Q: The target is a DUF3775 domain-containing protein from a Candidatus Melainabacteria bacterium.

Target sequence: MSVLKLTKTLDAEIVLEIIKLSDQSRNTERLMFQKLMTNQTQADAESPKRSLIDVLNSMSDEQVIELTALMWLGRGDYANETVKDAYLDALEVARKAFKREEVGYLVDKPLKAYLLKAMEFEADGAL

Starting nanobody, numbered sequentially: QVQLVESGGGLVQAGGSLRLSCAASGRTLSTYNLGWFRQAPGKEREFVAAINALASRTYYADSVKGRFTISRDNAKNTVYLQMNSLKPEDTAVYYCAANNDPGAIRDPNEYAYWGQGTQVTVSS

Predicted structure:
Amino acid sequence: MSVLKLTKTLDAEIVLEIIKLSDQSRNTERLMFQKLMTNQTQADAESPKRSLIDVLNSMSDEQVIELTALMWLGRGDYANETVKDAYLDALEVARKAFKREEVGYLVDKPLKAYLLKAMEFEADGAL
Amino acid sequence: QVQLVESGGGLVQAGGSLRLSCAASGRTLSTYNLGWFRQAPGKEREFVAAINALASRTYYADSVKGRFTISRDNAKNTVYLQMNSLKPEDTAVYYCAANNDPGAIRDPNEYAYWGQGTQVTVSS
Repeated sequence: MSVLKLTKTLDAEIVLEIIKLSDQSRNTERLMFQKLMTNQTQADAESPKRSLIDVLNSMSDEQVIELTALMWLGRGDYANETVKDAYLDALEVARKAFKREEVGYLVDKPLKAYLLKAMEFEADGAL
Repeated sequence: QVQLVESGGGLVQAGGSLRLSCAASGRTLSTYNLGWFRQAPGKEREFVAAINALASRTYYADSVKGRFTISRDNAKNTVYLQMNSLKPEDTAVYYCAANNDPGAIRDPNEYAYWGQGTQVTVSS
């Protein structure tokens, strides 16, 4: 049972699911590109990228805003005296930038790397 | 597309000042996050300063806080880096960069447009 203390609406279960789907989506796209380059057909009935889009679309606006801020924190864009203050700086920008269409922005990011790093920062209490 | 051209580099004694300019053409910079990065020989490119367009905030590397000031002039489509109290460790090629990713501040990999760089050399 994991708890994110930085976020108010986004919990660790959702973040871990997003990490998994993003990782699967990027792996599937690489495999599909290889098949197209070899002129092979595929018959996948379900796409991890579609599943990721569906999860992001089901989330509230505040959950998406918090996810975006968490991702930017993990990407290394924000620093401050504390992890919490760095997250709050990122959160302010995420709120000002927010449009529902930004689900497309998030889908193409390497969310596994960034979100795992953000969770590490929270657990360690240090950037 | 966006073209960035830096100017204002040169040789200066320790304790001196320089002002770098970065002029943009092709598109206006008013909605872009703007940054300055530097690279010394044998080192990785490192963050110096940035302006976040959306939040109207400036950000600085710890090593330059209190000495450097980033600013922008949207009418001239230009970003500046005022460098005061220069030290020999500030010696580097300085690059101007721009991006439209709203959260990109310190990560050079998130900047889409780069200038060719201008040399700053601080003698002891």

A: All structures and binding outcomes here are computed, not measured.

Q: Will I105Y with R106V, in the binder's CDR3, let it engage the target more strongly?

A: No, less strongly, by prediction. Both original residues lie against target D77 and hydrogen-bond to it, with I105 also touching Y78 and R106 touching A79. The mutant cannot be placed reliably, so its new contacts are unknown.

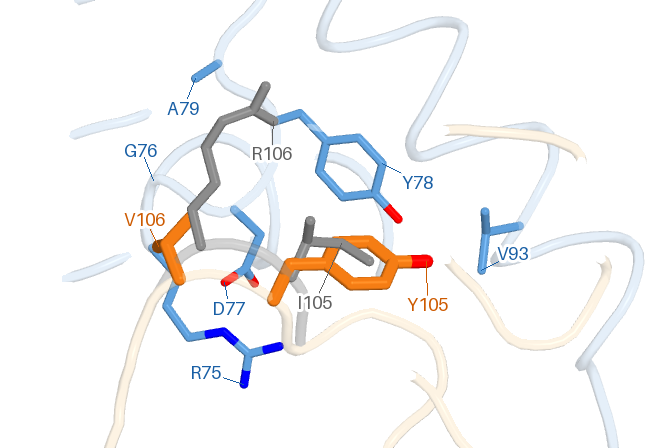
I105Y and R106V near target D77, Y78 and A79, with old side chains gray, new ones orange and target residues blue. In every panel, a dashed line is a polar contact in that particular model; the text goes by what most predictions agree on, which may be fewer bonds.

Q: Does L54M with D101E gain or lose affinity compared with the working design?

A: It loses much of its predicted affinity. In CDR2, L54 rests on target K96 and A97. In CDR3, D101 forms salt bridges with target R75 and K109 and hydrogen-bonds to target Y105. Glutamate keeps the charge but may reach too far, though L54M could also be responsible.

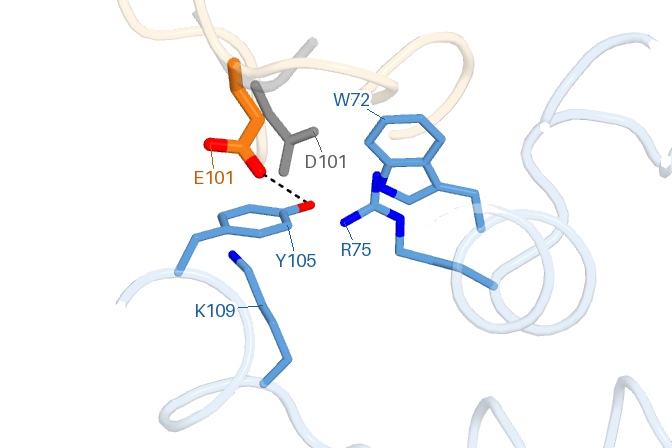
D101E beside target R75, Y105 and K109.

Q: Claim: the P102V mutant and the working design bind about equally. True or false?

A: False; it is predicted to bind far worse. The binder's P102 sits against target W72 and A97, while valine yields no dependable pose. Proline's ring probably both fits this surface and holds CDR3 in shape.

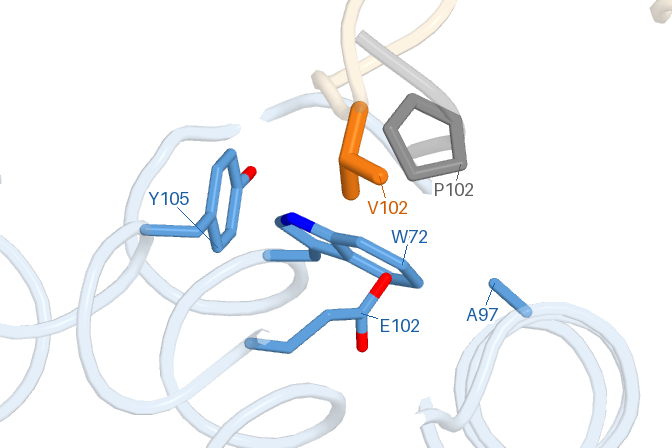
P102V, laid onto the earlier pose, near target W72 and A97.

Q: I only have budget for improvements. Does L54Y with P102L qualify?

A: It doesn't; predicted binding goes down. Larger side chains replace those touching target K96, A97 and W72, and the pose becomes uncertain. Hydrophobic bulk seems no replacement for fit, though the substitutions' effects cannot be separated.

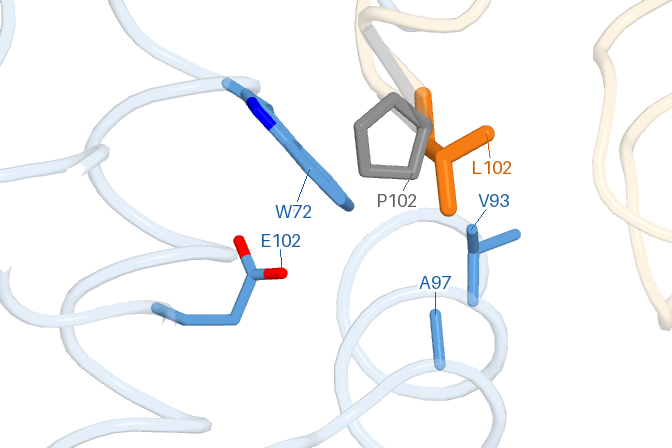
P102L near target W72, V93 and A97.

Q: Can I order D101R with D107N without worrying about losing binding?

A: No, predicted binding drops sharply. Arginine puts a positive charge where aspartate paired with target R75 and K109, so repulsion is plausible. Binder D107 bonds to target D77 through its backbone, which asparagine could in principle preserve, but the mutant's contacts are unresolved.

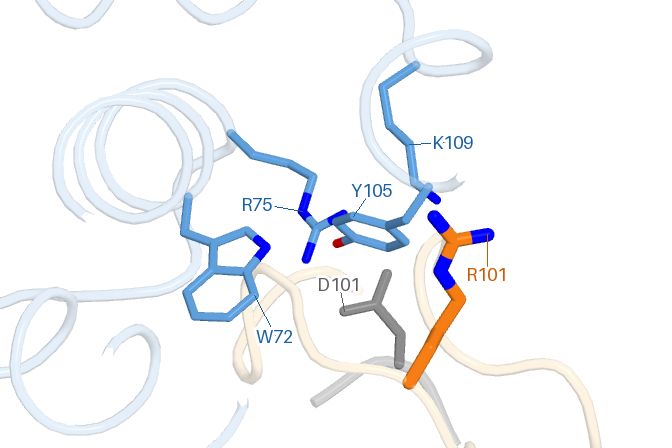
D101R, laid onto the earlier pose, near target R75 and K109.

Q: Will D101S with G103R strengthen engagement?

A: No, the prediction is far weaker, with no settled pose. Serine gives up the charge behind D101's salt bridges. Binder G103 only grazes target W72, R75, D77 and Y78, and arginine may not fit among them.

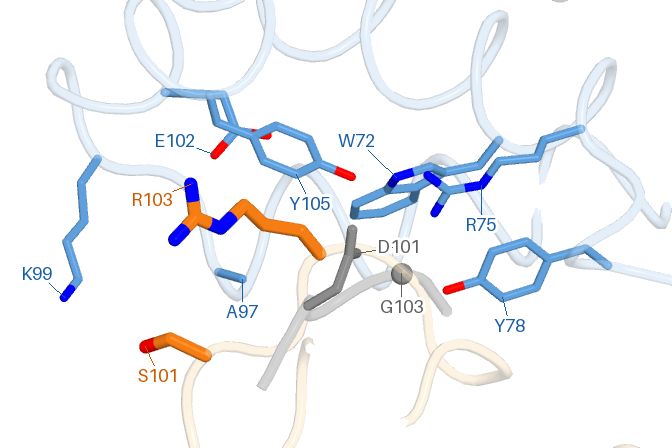
D101S and G103R near target W72, R75, Y78 and Y105.

Q: Does G103P gain or lose affinity?

A: It loses heavily in the prediction. Glycine's light contacts give way to an unreliable placement. Proline restricts the backbone and adds bulk, either of which could upset this stretch of CDR3.

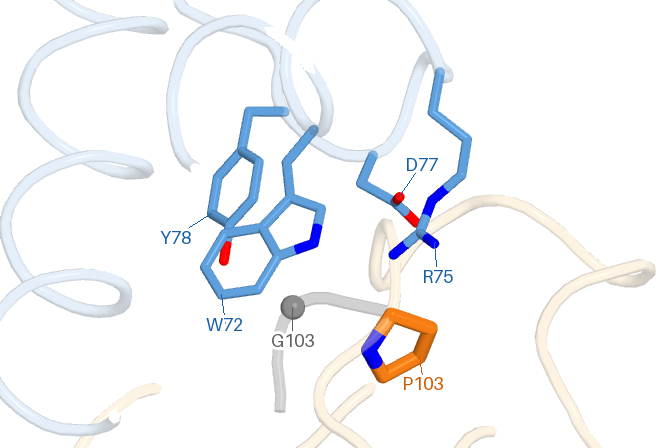
G103P, laid onto the earlier pose, near target W72, R75, D77 and Y78.

Q: Claim: I105T with E110L binds about as well as the working design. True or false?

A: False; it is predicted to bind far better, and becomes the working design. Binder T105 keeps isoleucine's contact with target Y78 and hydrogen-bonds to the backbone of D77. L110 still lies against target R75, but without glutamate's salt bridges to R75 and K109.

Elsewhere, binder R57 settles against target D89 and P102 against target Y105, while R106 and D107 lose their backbone bonds to D77. The loop may simply seat better, but neither substitution can be credited alone.

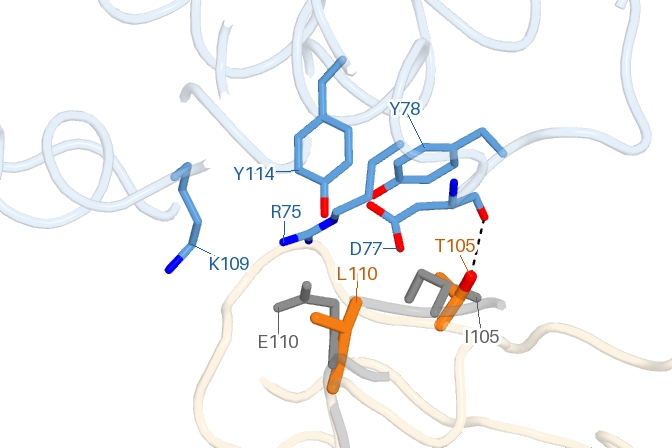
I105T and E110L near target R75, D77, Y78 and K109.

Q: Does P102V with R106S earn a place in my budget?

A: It doesn't; computed binding falls steeply and the pose is unclear. Binder R106 now only brushes target G76 and D77, whereas P102 touches W72, A97 and Y105. Given valine's earlier result, losing proline is the likelier cause.

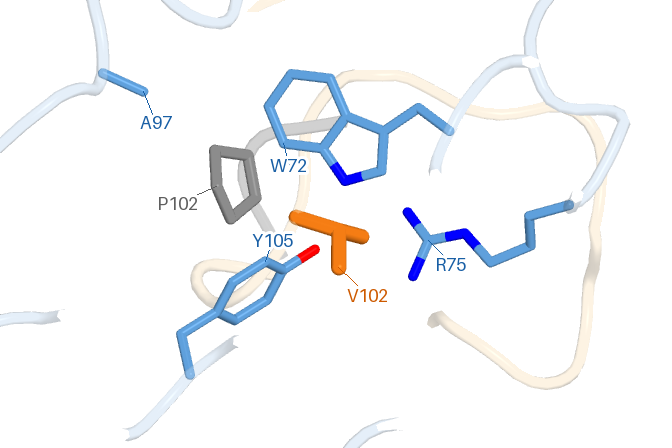
P102V, laid onto the earlier pose, near target W72, A97 and Y105.

Q: Can I safely order G103F, R106N and L110W together?

A: No, binding is expected to drop greatly. Large rings replace the glycine near target W72 and Y78 and the leucine on R75, while asparagine replaces a marginal arginine. Crowding is plausible, but no trustworthy pose shows where.

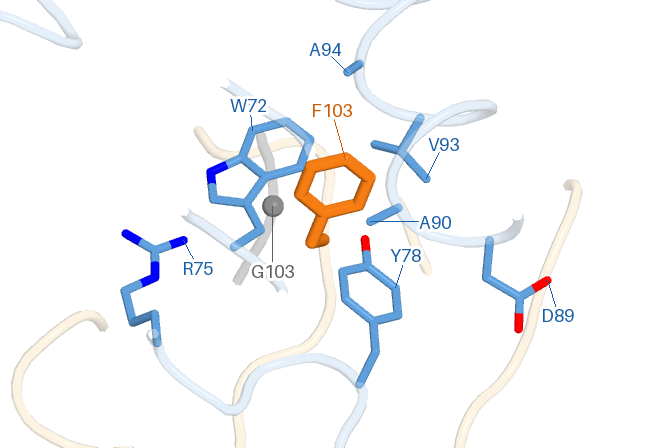
G103F, laid onto the earlier pose, near target W72, R75 and Y78.

Q: Will G103A alone let the binder engage more strongly?

A: No, far less strongly, by prediction. Even an added methyl group leaves the placement uncertain. As with the bigger replacements, this suggests too little room beside target W72, R75 and Y78, or a backbone shape that needs glycine.

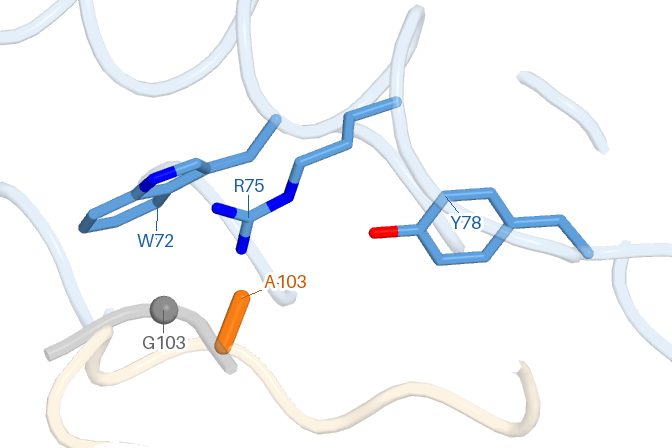
G103A near target W72, R75 and Y78.

Q: Does A55T, in CDR2, gain or lose affinity?

A: It gains predicted affinity and joins the working design. Alanine hardly reaches target V93 and K96, while threonine rests against E92 and V93. Binder Y59 also gains contact and a hydrogen bond with target D89. A slightly larger, partly polar side chain appears to suit this mixed helical surface.

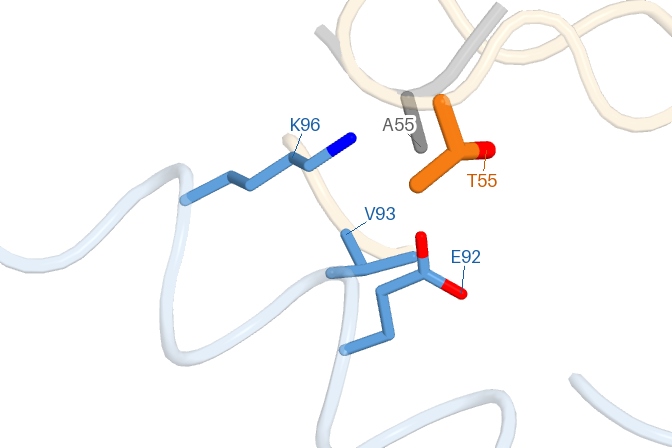
A55T beside target E92, V93 and K96.

Q: Claim: S56G with T58A leaves binding about equal. True or false?

A: True, about equal as modelled. Neither CDR2 position keeps contact with the target before or after, which may explain the tolerance. The working design is unchanged.

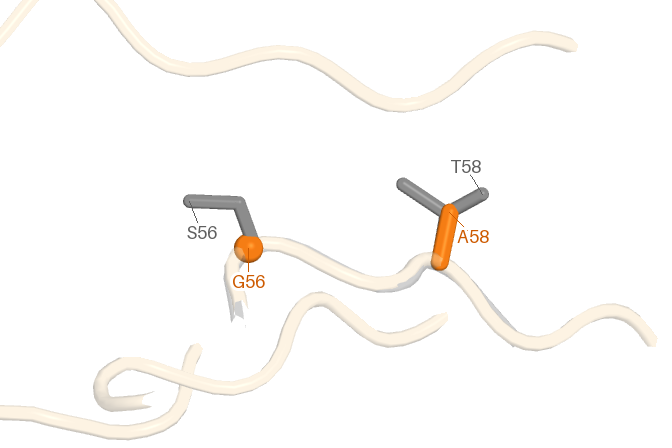
S56G and T58A, with no target residue close enough to draw.

Q: Does D101S with R106N qualify as an improvement?

A: It doesn't; predicted binding goes far down, with no credible pose. Binder R106 is peripheral, but D101 holds a salt bridge to target R75 and a hydrogen bond to target Y105. Every replacement so far accompanies a large loss, suggesting that both length and charge matter, though none is isolated.

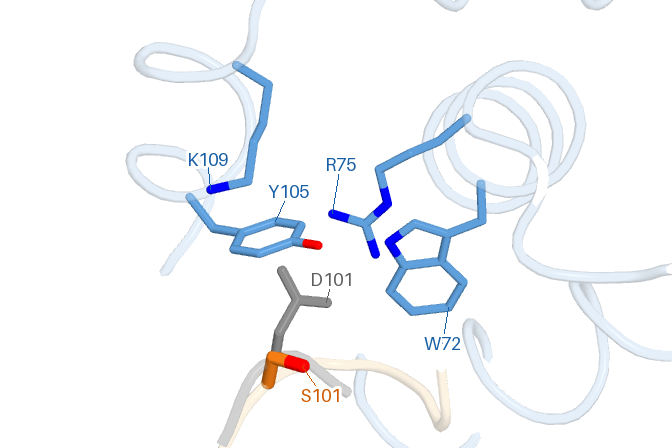
D101S, laid onto the earlier pose, near target R75 and Y105.

Q: Can I order S56G, N99T and D107L together without losing binding?

A: Yes, predicted binding improves, and all three enter the working design. Binder positions 56 and 99 stay out of contact. D107 has no lasting contact by now, whereas leucine lies against target R75 and G76. That added surface may explain the gain, though an indirect effect of the other substitutions remains possible.

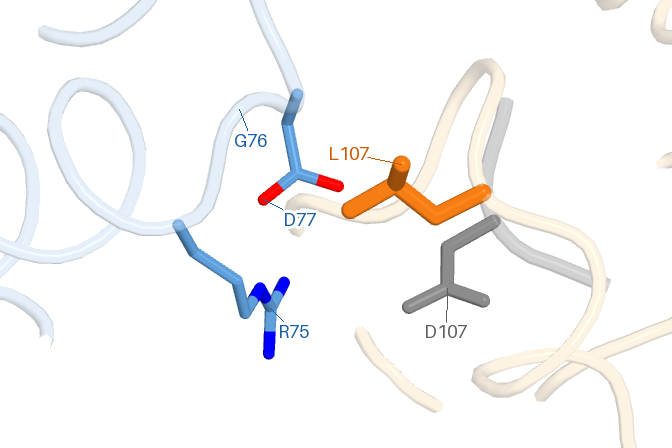
D107L beside target R75, G76 and D77.

Q: Will L34M with A112Q strengthen engagement?

A: No, predicted binding is about as strong. Neither binder position, in CDR1 and CDR3 respectively, holds a target contact in either form. These substitutions are not carried forward.

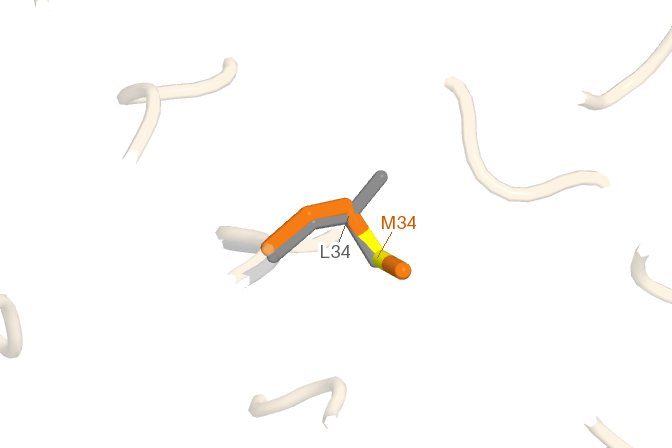
L34M, with no target residue close enough to draw.

Q: Which design is best overall?

A: The one carrying A55T, S56G, N99T, I105T, D107L and E110L. It is predicted to bind far better than the start, with a confidently modelled interface.

Its sequence: QVQLVESGGGLVQAGGSLRLSCAASGRTLSTYNLGWFRQAPGKEREFVAAINALTGRTYYADSVKGRFTISRDNAKNTVYLQMNSLKPEDTAVYYCAATNDPGATRLPNLYAYWGQGTQVTVSS

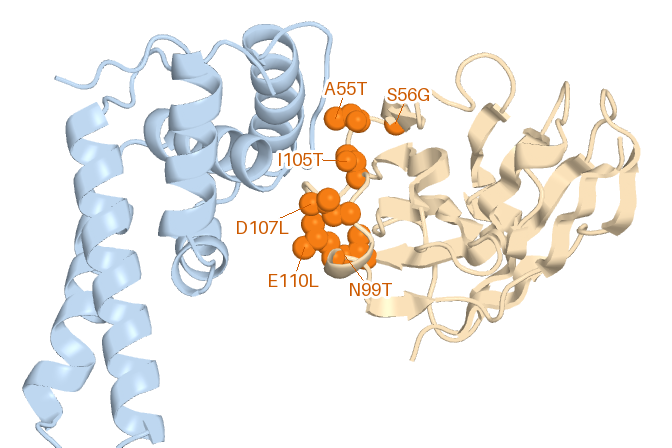
The final complex, with the target pale blue, the binder pale orange and side chains changed from the start as orange spheres.

Q: What does this target want from a binder?

A: In CDR3, the predictions favor a short acid at 101 for target R75 and Y105, proline at 102 against W72 and A97, and glycine at 103, whose backbone bonds to target Y78 in the final design. They also favor threonine at 105 by target D77 and Y78, and leucines at 107 and 110 against R75, each introduced alongside other substitutions.

In CDR2, the favored design meets the target helix with N52 on V93, L54 on K96 and A97, and the modestly enlarged T55 on E92, V93 and K96. Its positive R57 pairs with target D89 and E92, and its aromatic Y59 touches Y78 and bonds to D89.

Above all, avoid disturbing binder positions 101 to 103, where every mutant tried is predicted to bind worse, even with conservative replacements.